# Editing a minibinder against a GK1464-like protein

The target is a GK1464-like domain-containing protein from *Paraliobacillus ryukyuensis*.

Target sequence: MELIKKQAVIDELRSKLELWKNACEVAHIDVYQHYQNGDLCYLGFQLSKQTRNFQIYLPYLIYDEEQLMPLTPIWTIEQSDNPIKKGFENVEQVISSILIAS

Starting binder sequence: VEEELDEEEKRYKLRKMRYLLERALSGSGEEEELIEEVEEVAARGSPLFRKLARIVKRVIRRVKRRRRRQ

Folding the sequences together gives this model.
């Protein structure tokens, strides 16, 4: 629970792409980055399953161009057109939610 | 360097800052009370904590302002 490097978060997400791709049974997955007002960002994965697009992310406070402060460790899953306010503390629950919703 | 003498205090302050911000984001707490607590955590703090407090306060004020306008 400390300031961490944004690039380290992104690198870890990149290292997990194949794992998430296989677990979610999708053809395409990529790192998701959304920046808000220079103070907040949301990092995670974006993927398409069948005709649905999902963004799966954790929130961070932007301290500067290099450093983030992690916020809640609870994943948010968002379907492209409908915000889904689901909190999951573990990756298996996130993956199960995606599999069920498709 | 001497700033490493109290790693546990640094972690505590970061945890407190996160907690205060998360309260604001969830809609809990009054703006003025949250701001005062952020300032207290950063009091006599390093430049890092003072900058962090400035950012956290800015976000708290923005979030609370938006909710009142809706």
């Amino acid at each position: 629970m400390e300031l961490i490097k944004k690039q380290a978060v992104i690198d870890e997400l990149r290292s997990k792409l194949e794992l998430w791709k296989n677990a979610c049974e999708v053809a395409h997955i990529d790192v998701y980055q959304h920046y808000q007002n220079g103070d907040l960002c949301y990092l995670g994965f974006q993927l398409s399953k069948q005709t649905r697009n999902f963004q799966i992310y954790l929130p961070y406070l932007i301290y500067d161009e290099e450093q983030l402060m992690p916020l809640t460790p609870i994943w948010t899953i968002e379907q492209s057109d409908n915000p889904i306010k689901k909190g999951f503390e573990n990756v298996e629950q996130v993956i199960s939610s995606i599999l069920i919703a498709s | 360097v001497e700033e490493e003498l109290d790693e546990e205090e640094k972690r505590y302050k970061l945890r407190k800052m996160r907690y205060l911000l998360e309260r604001a984001l969830s809609g809990s707490g009054e703006e003025e009370e949250l701001i005062e607590e952020v300032e207290e955590v950063a009091a006599r703090g390093s430049p890092l904590f003072r900058k962090l407090a400035r950012i956290v306060k800015r976000v708290i004020r923005r979030v609370k302002r938006r909710r009142r306008r809706q």

Every structure and every effect on binding described here comes from computation, not from experiment.

## 1. Arg69Ala

The first mutant trims Arg69, at the end of the binder's third helix, where it has no lasting contact with the target. Predicted affinity is essentially unchanged. Alanine makes no steady contact either, so the position appears to lie outside the interface. The starting sequence remains the working design.

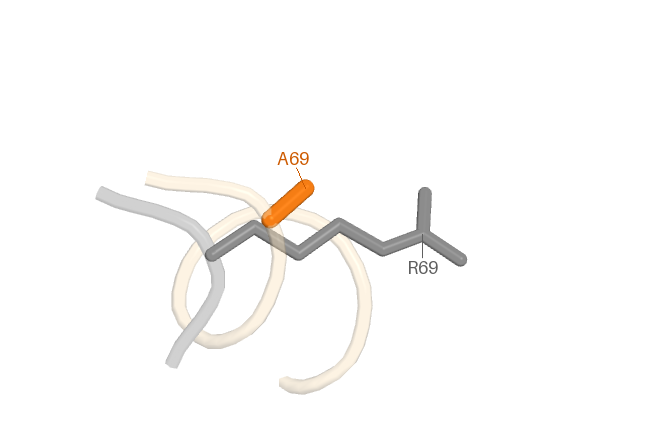
Arg69Ala, with no target residue near enough to draw; close-ups show the old side chain in gray, the new one in orange and target residues in blue. Here and below, any dashes link polar atoms that lie close in one sampled model; the text goes by what most predictions agree on, which may be fewer bonds.

## 2. Leu21Trp

Leu21, in the binder's first helix, rests against target Leu61 and Leu71. With tryptophan here, the mutant is far less likely to bind, by the model. No reliable complex emerges, but the bulky indole ring plausibly cannot fit between the helix and the target's leucines. Leu21 stays.

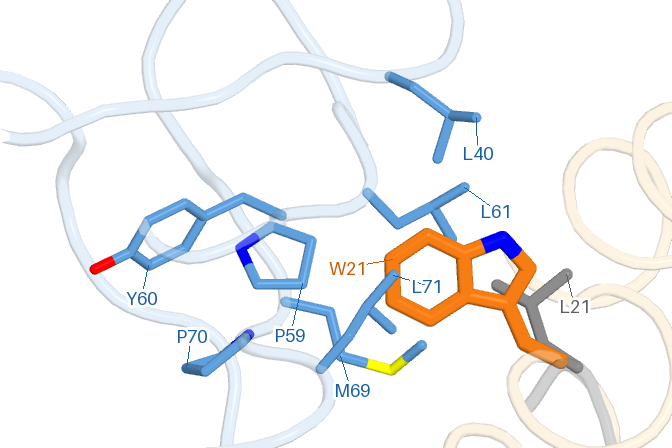
Leu21Trp, overlaid on the earlier pose, with target residues including Leu61, Met69 and Leu71.

## 3. Ile55Thr

In the third helix, Ile55 lies against target Leu61 and Tyr63. Changing it to threonine decreases predicted affinity, and the binder's placement becomes uncertain. Threonine keeps the branched shape but is shorter and carries a hydroxyl, so it probably covers this nonpolar strand surface less well. The edit is dropped.

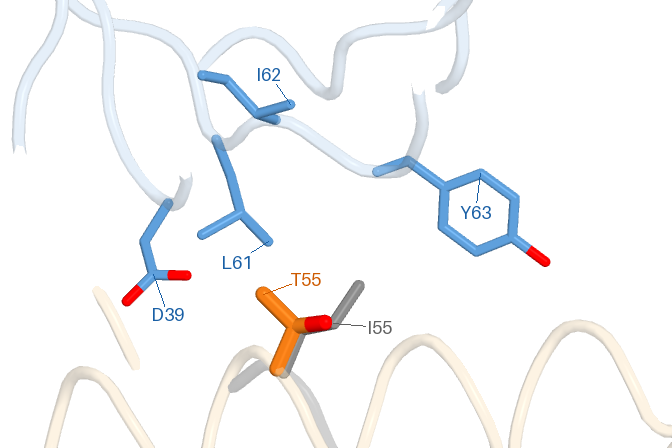
Ile55Thr with target Asp39, Leu61, Ile62 and Tyr63.

## 4. Arg66Glu

This edit reverses the charge of Arg66, a third-helix residue that only grazes target Gln36 and Asn37. Predicted affinity increases. Glu66 has no steady target contact, although binder Arg62 now packs against target Asp39 in addition to forming a salt bridge with it. One possible explanation is that a glutamate relieves repulsion in this arginine-rich stretch and steadies Arg62, one helical turn away. The mutant becomes the working design.

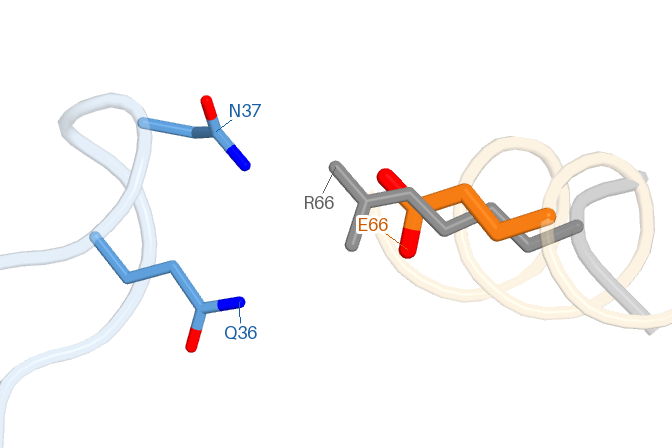
Arg66Glu with target Gln36 and Asn37.

## 5. Lys51Thr

Lys51, also in the third helix, leans on target Tyr63. The threonine mutant is less likely to bind, by the model. Thr51 still touches the tyrosine, while binder Arg62 loses its packing against target Asp39. Lysine's long hydrocarbon stem may cover an aromatic ring better than a short side chain can. Lys51 is retained.

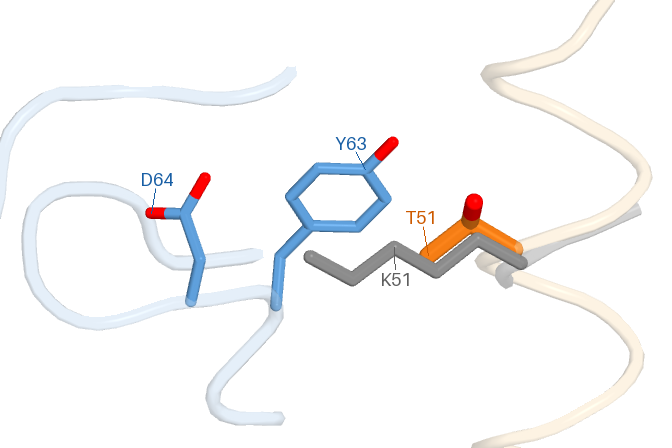
Lys51Thr with target Tyr63 and Asp64.

## 6. Arg58His

Histidine replaces Arg58, which reaches from the third helix to form a salt bridge with target Asp39. Predicted affinity decreases sharply, and the model cannot place the binder with confidence. Histidine is shorter and mostly uncharged at neutral pH, so it is unlikely to preserve the ion pair. The working design keeps its arginine.

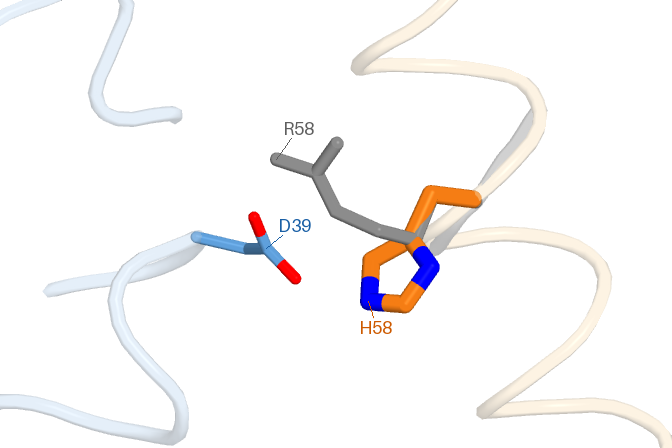
Arg58His, overlaid on the earlier pose, with target Asp39.

## 7. Val59Asn

The neighboring binder residue, Val59, packs against the same target Asp39. Asparagine here makes the mutant much less likely to bind, by the model. Asn59 hydrogen-bonds to both the backbone and the side chain of Asp39, and binder Ile55 gains contact with that residue. However, binder Arg62 loses both its packing and its salt bridge there. The new hydrogen bonds seem a poor exchange for a charged interaction, and the edit is discarded.

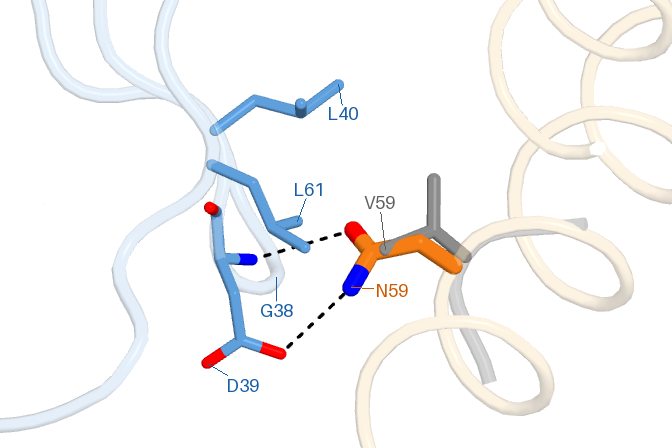
Val59Asn with target Gly38, Asp39, Leu40 and Leu61.

## 8. Arg65Glu

Another charge reversal falls on Arg65, which sits late in the third helix without a steady target contact. The mutant is about as likely to bind as the working design, by the model, and is not adopted. Glu65 also stays clear of the target. The gain at position 66 therefore seems specific to that site, and not a general reward for removing positive charge.

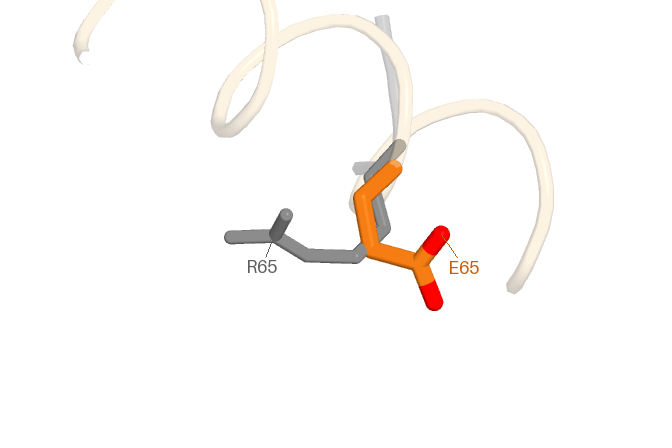
Arg65Glu, with no target residue near enough to draw.

## 9. Arg18Asn

Arg18, in the first helix, lies against target Leu71. When it becomes asparagine, predicted affinity decreases. Asn18 still touches Leu71 and adds a hydrogen bond to the backbone of target Pro70, but binder Glu22 no longer packs on Leu71. Arginine's longer chain and greater preference for helices may hold this region against the target loop more effectively. Arg18 stays.

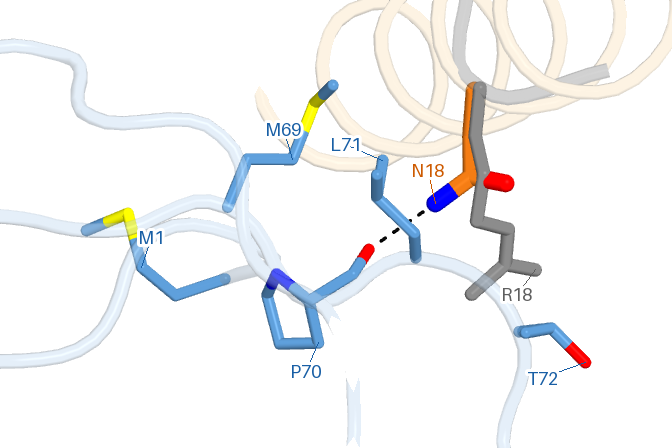
Arg18Asn with target Met1, Met69, Pro70, Leu71 and Thr72.

## 10. Leu21Glu

Binder Leu21, in contact with target Leu61 and Leu71, now becomes glutamate. The result is a large decrease in predicted affinity, with no dependable pose. A carboxylate between these leucines would give up water without finding a charged partner, which probably accounts for the loss. The edit is rejected.

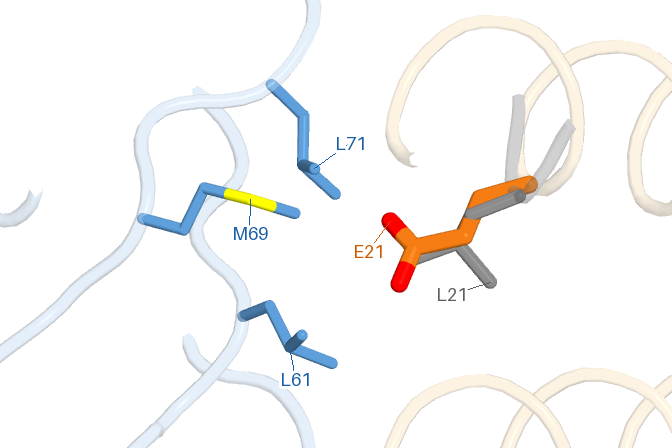
Leu21Glu, overlaid on the earlier pose, with target Leu61, Met69 and Leu71.

## 11. Leu14Ser

Serine replaces Leu14, a first-helix residue that touches Met1 and Glu2 at the target's amino terminus. Predicted affinity holds about level. Ser14 contacts Met1 and hydrogen-bonds to its backbone, and binder Leu52 also reaches Met1. Meanwhile, binder Glu22 and Arg62 lose their packing on target Leu71 and Asp39, respectively. The gains and losses may cancel, and the working design is unchanged.

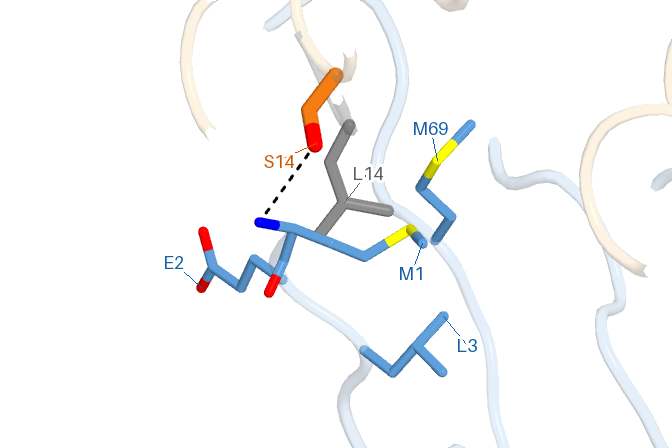
Leu14Ser with target Met1, Glu2, Leu3 and Met69.

## 12. Glu22Pro

Glu22, in the first helix, packs against target Leu71 and Thr72 and hydrogen-bonds to the Thr72 backbone. By the model, the proline mutant is far less likely to bind, and its position on the target is unresolved. Proline cannot make that side-chain hydrogen bond and lacks the backbone NH that a helix needs, so it probably disturbs both the contact and the helix. Glu22 is kept.

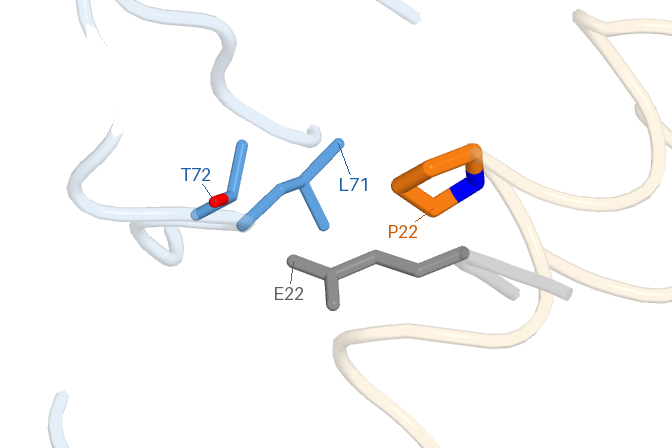
Glu22Pro with target Leu71 and Thr72.

## 13. Lys51Val

This mutant puts valine in place of binder Lys51, against target Tyr63. Predicted affinity decreases steeply. Val51 still contacts the tyrosine, and binder Glu22 loses its packing on target Leu71, changes that hardly explain so large an effect. Like threonine, valine is short, uncharged and branched near the backbone, which may suit this helical site poorly. The edit is set aside.

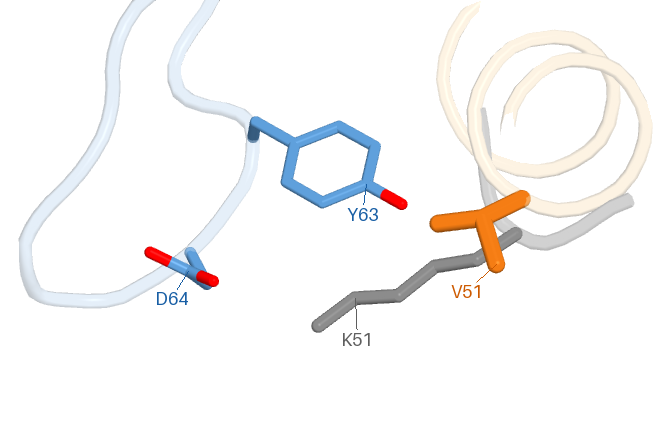
Lys51Val with target Tyr63 and Asp64.

## 14. Lys51Gln

Glutamine, which is unbranched near the backbone, is next to replace binder Lys51 beside target Tyr63. The mutant is less likely to bind, by the model. The tyrosine contact persists, while binder Glu22 and Arg62 lose their packing on target Leu71 and Asp39. All three replacements touch Tyr63, so contact alone is not enough. Lysine's full reach or its positive charge, perhaps useful near target Asp64, may be what matters. It stays in the working design.

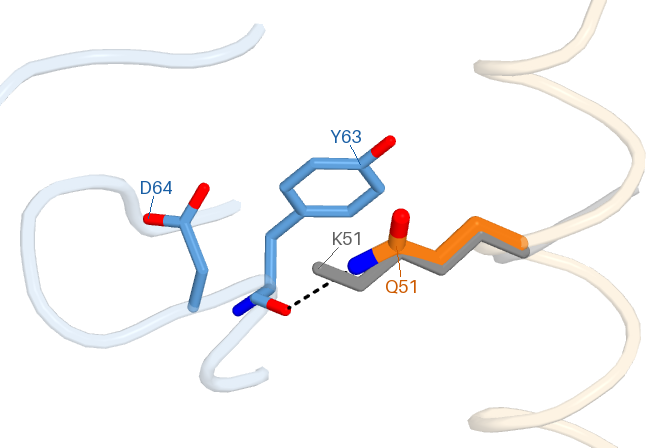
Lys51Gln with target Tyr63 and Asp64.

## 15. Glu7Asp

This edit shortens Glu7, early in the first helix, which has no persistent target contact. Predicted affinity barely moves. Asp7 makes no steady contact either, and binder Glu22 loses its packing on target Leu71 at no evident cost. The conservative swap appears to matter little at this peripheral site and is not carried forward.

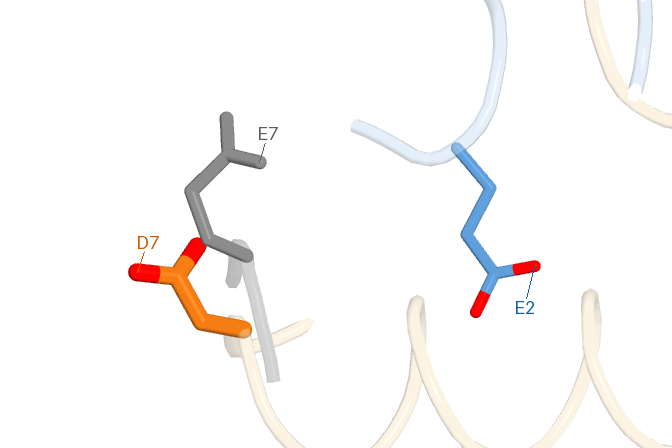
Glu7Asp with target Glu2.

## 16. Leu21Thr

Threonine now takes the place of binder Leu21, which sits against target Leu61 and Leu71. The mutant is more likely to bind, by the model. Thr21 keeps only the Leu71 contact, and binder Met17 gains packing against target Met69. A smaller, uncharged residue may let the first helix settle closer, avoiding both tryptophan's bulk and glutamate's charge. Binder Arg62 loses its packing on target Asp39, so that contact appears dispensable. Thr21 joins Glu66 in the working design.

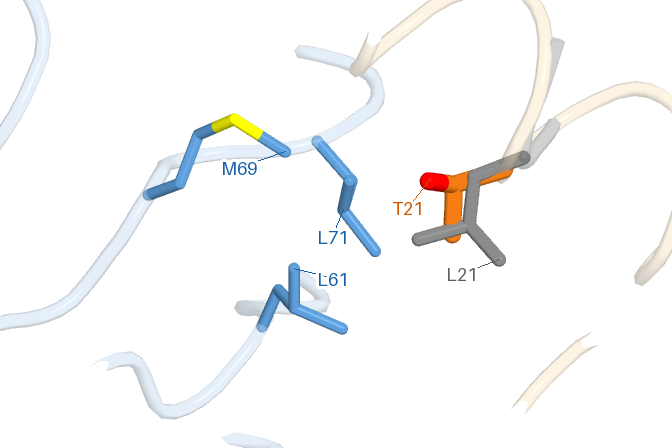
Leu21Thr with target Leu61, Met69 and Leu71.

## 17. Leu48Glu

Near the start of the third helix, Leu48 packs against target Leu3 and Tyr63. Substituting glutamate decreases predicted affinity. Glu48 has a hydrogen bond from its backbone to Tyr63 but neither packing contact, and binder Met17 parts from target Met69. A charged side chain probably makes a poor cover for this nonpolar patch. Leu48 remains.

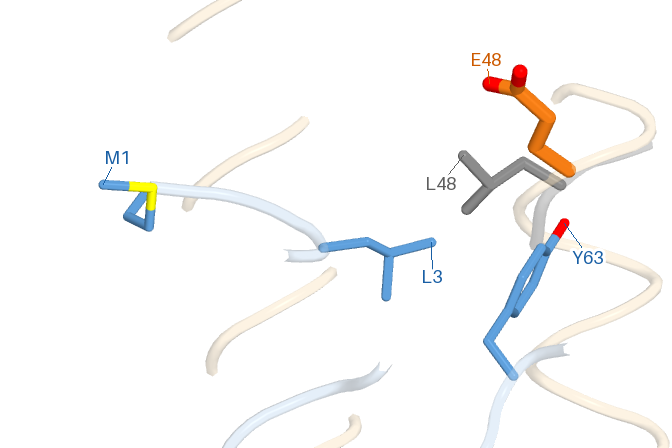
Leu48Glu with target Met1, Leu3 and Tyr63.

## 18. Leu25Ile

Leu25, late in the first helix, only brushes target Leu40 and Leu71. Its isomer isoleucine leaves the mutant less likely to bind, by the model. Ile25 packs against Leu40, but binder Met17 loses contact with target Met69. Moving the branch closer to the backbone may shift the helix, improving one contact at the expense of another. The edit is not kept.

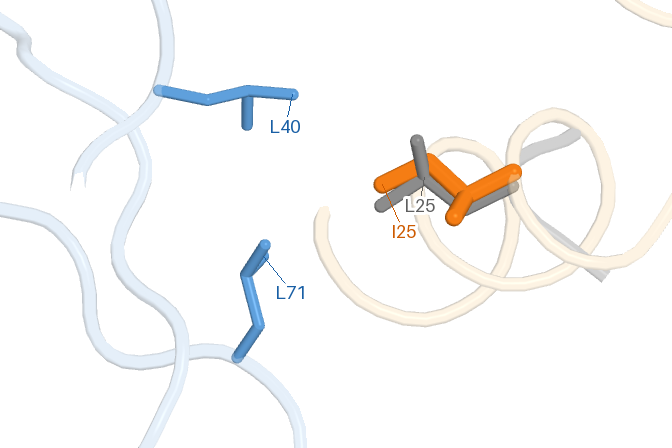
Leu25Ile with target Leu40 and Leu71.

## 19. Leu14Phe

In the current working design, binder Leu14 touches only target Glu2. With phenylalanine in its place, predicted affinity increases. Phe14 keeps that contact and also reaches target Leu3 and Met69. Since serine was tolerated earlier, leucine probably contributed little here, whereas the larger ring can span the gap to nonpolar surface. The edit enters the working design.

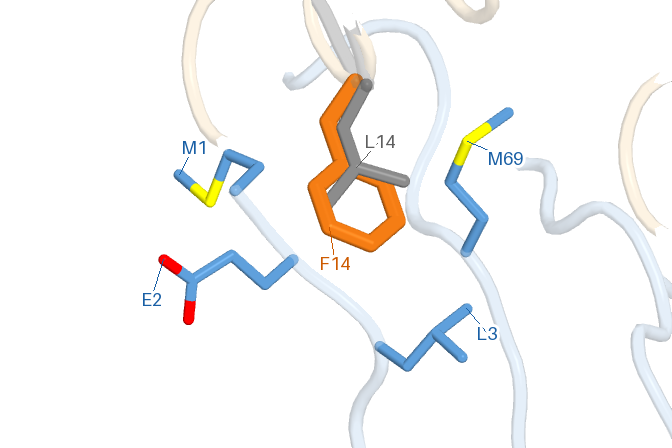
Leu14Phe with target Met1, Glu2, Leu3 and Met69.

## What the target wants from a binder

The best design carries Leu14Phe, Leu21Thr and Arg66Glu. Its interface is modelled with confidence, and it is far more likely to bind than the starting sequence, by the model.

Final binder sequence: VEEELDEEEKRYKFRKMRYLTERALSGSGEEEELIEEVEEVAARGSPLFRKLARIVKRVIRRVKRERRRQ

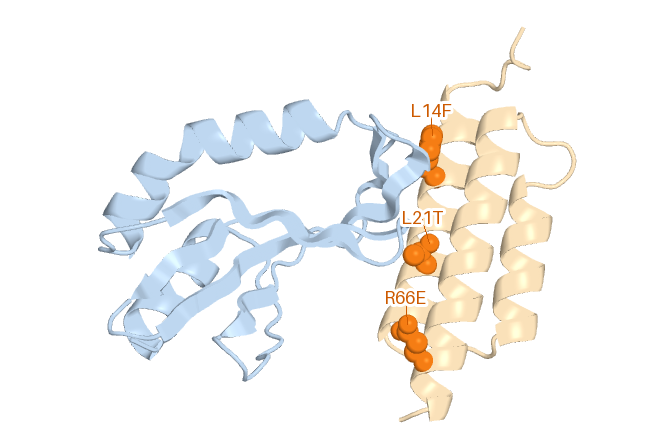
The final complex, with the target in pale blue, the binder in pale orange and the side chains that differ from the start as orange spheres.

The predictions favor two helices covering a largely nonpolar surface. On the binder's first helix, they favor an aromatic residue at 14, reaching target Leu3 and Met69, and a small, uncharged one at 21, against target Leu71. Binder Met17 lies on target Met69, and leucine is preferred to isoleucine at 25, beside target Leu40. The long side chains of binder Arg18 and Glu22 hold the loop containing target Leu71 and Thr72, with Glu22 hydrogen-bonding to its backbone.

On the third helix, the predictions favor hydrophobic residues at 48 and 55, which with binder Leu52 cover target Leu3, Leu61, Tyr63 and Met69. Lysine is preferred at 51, where in the final model it packs on target Tyr63 and hydrogen-bonds to its backbone. Target Asp39 calls for salt bridges from binder Arg58 and Arg62, with nonpolar Val59 alongside. Away from the contact surface, glutamate is favored at 66, while the edits at 7, 65 and 69 make little difference.

The predictions disfavor great bulk or negative charge at binder position 21, proline at 22, polar replacements at 48, 55 and 59, and shorter side chains at 18, 51 and 58. A new hydrogen bond or packing contact is no assurance of higher predicted affinity, particularly when it displaces an interaction elsewhere.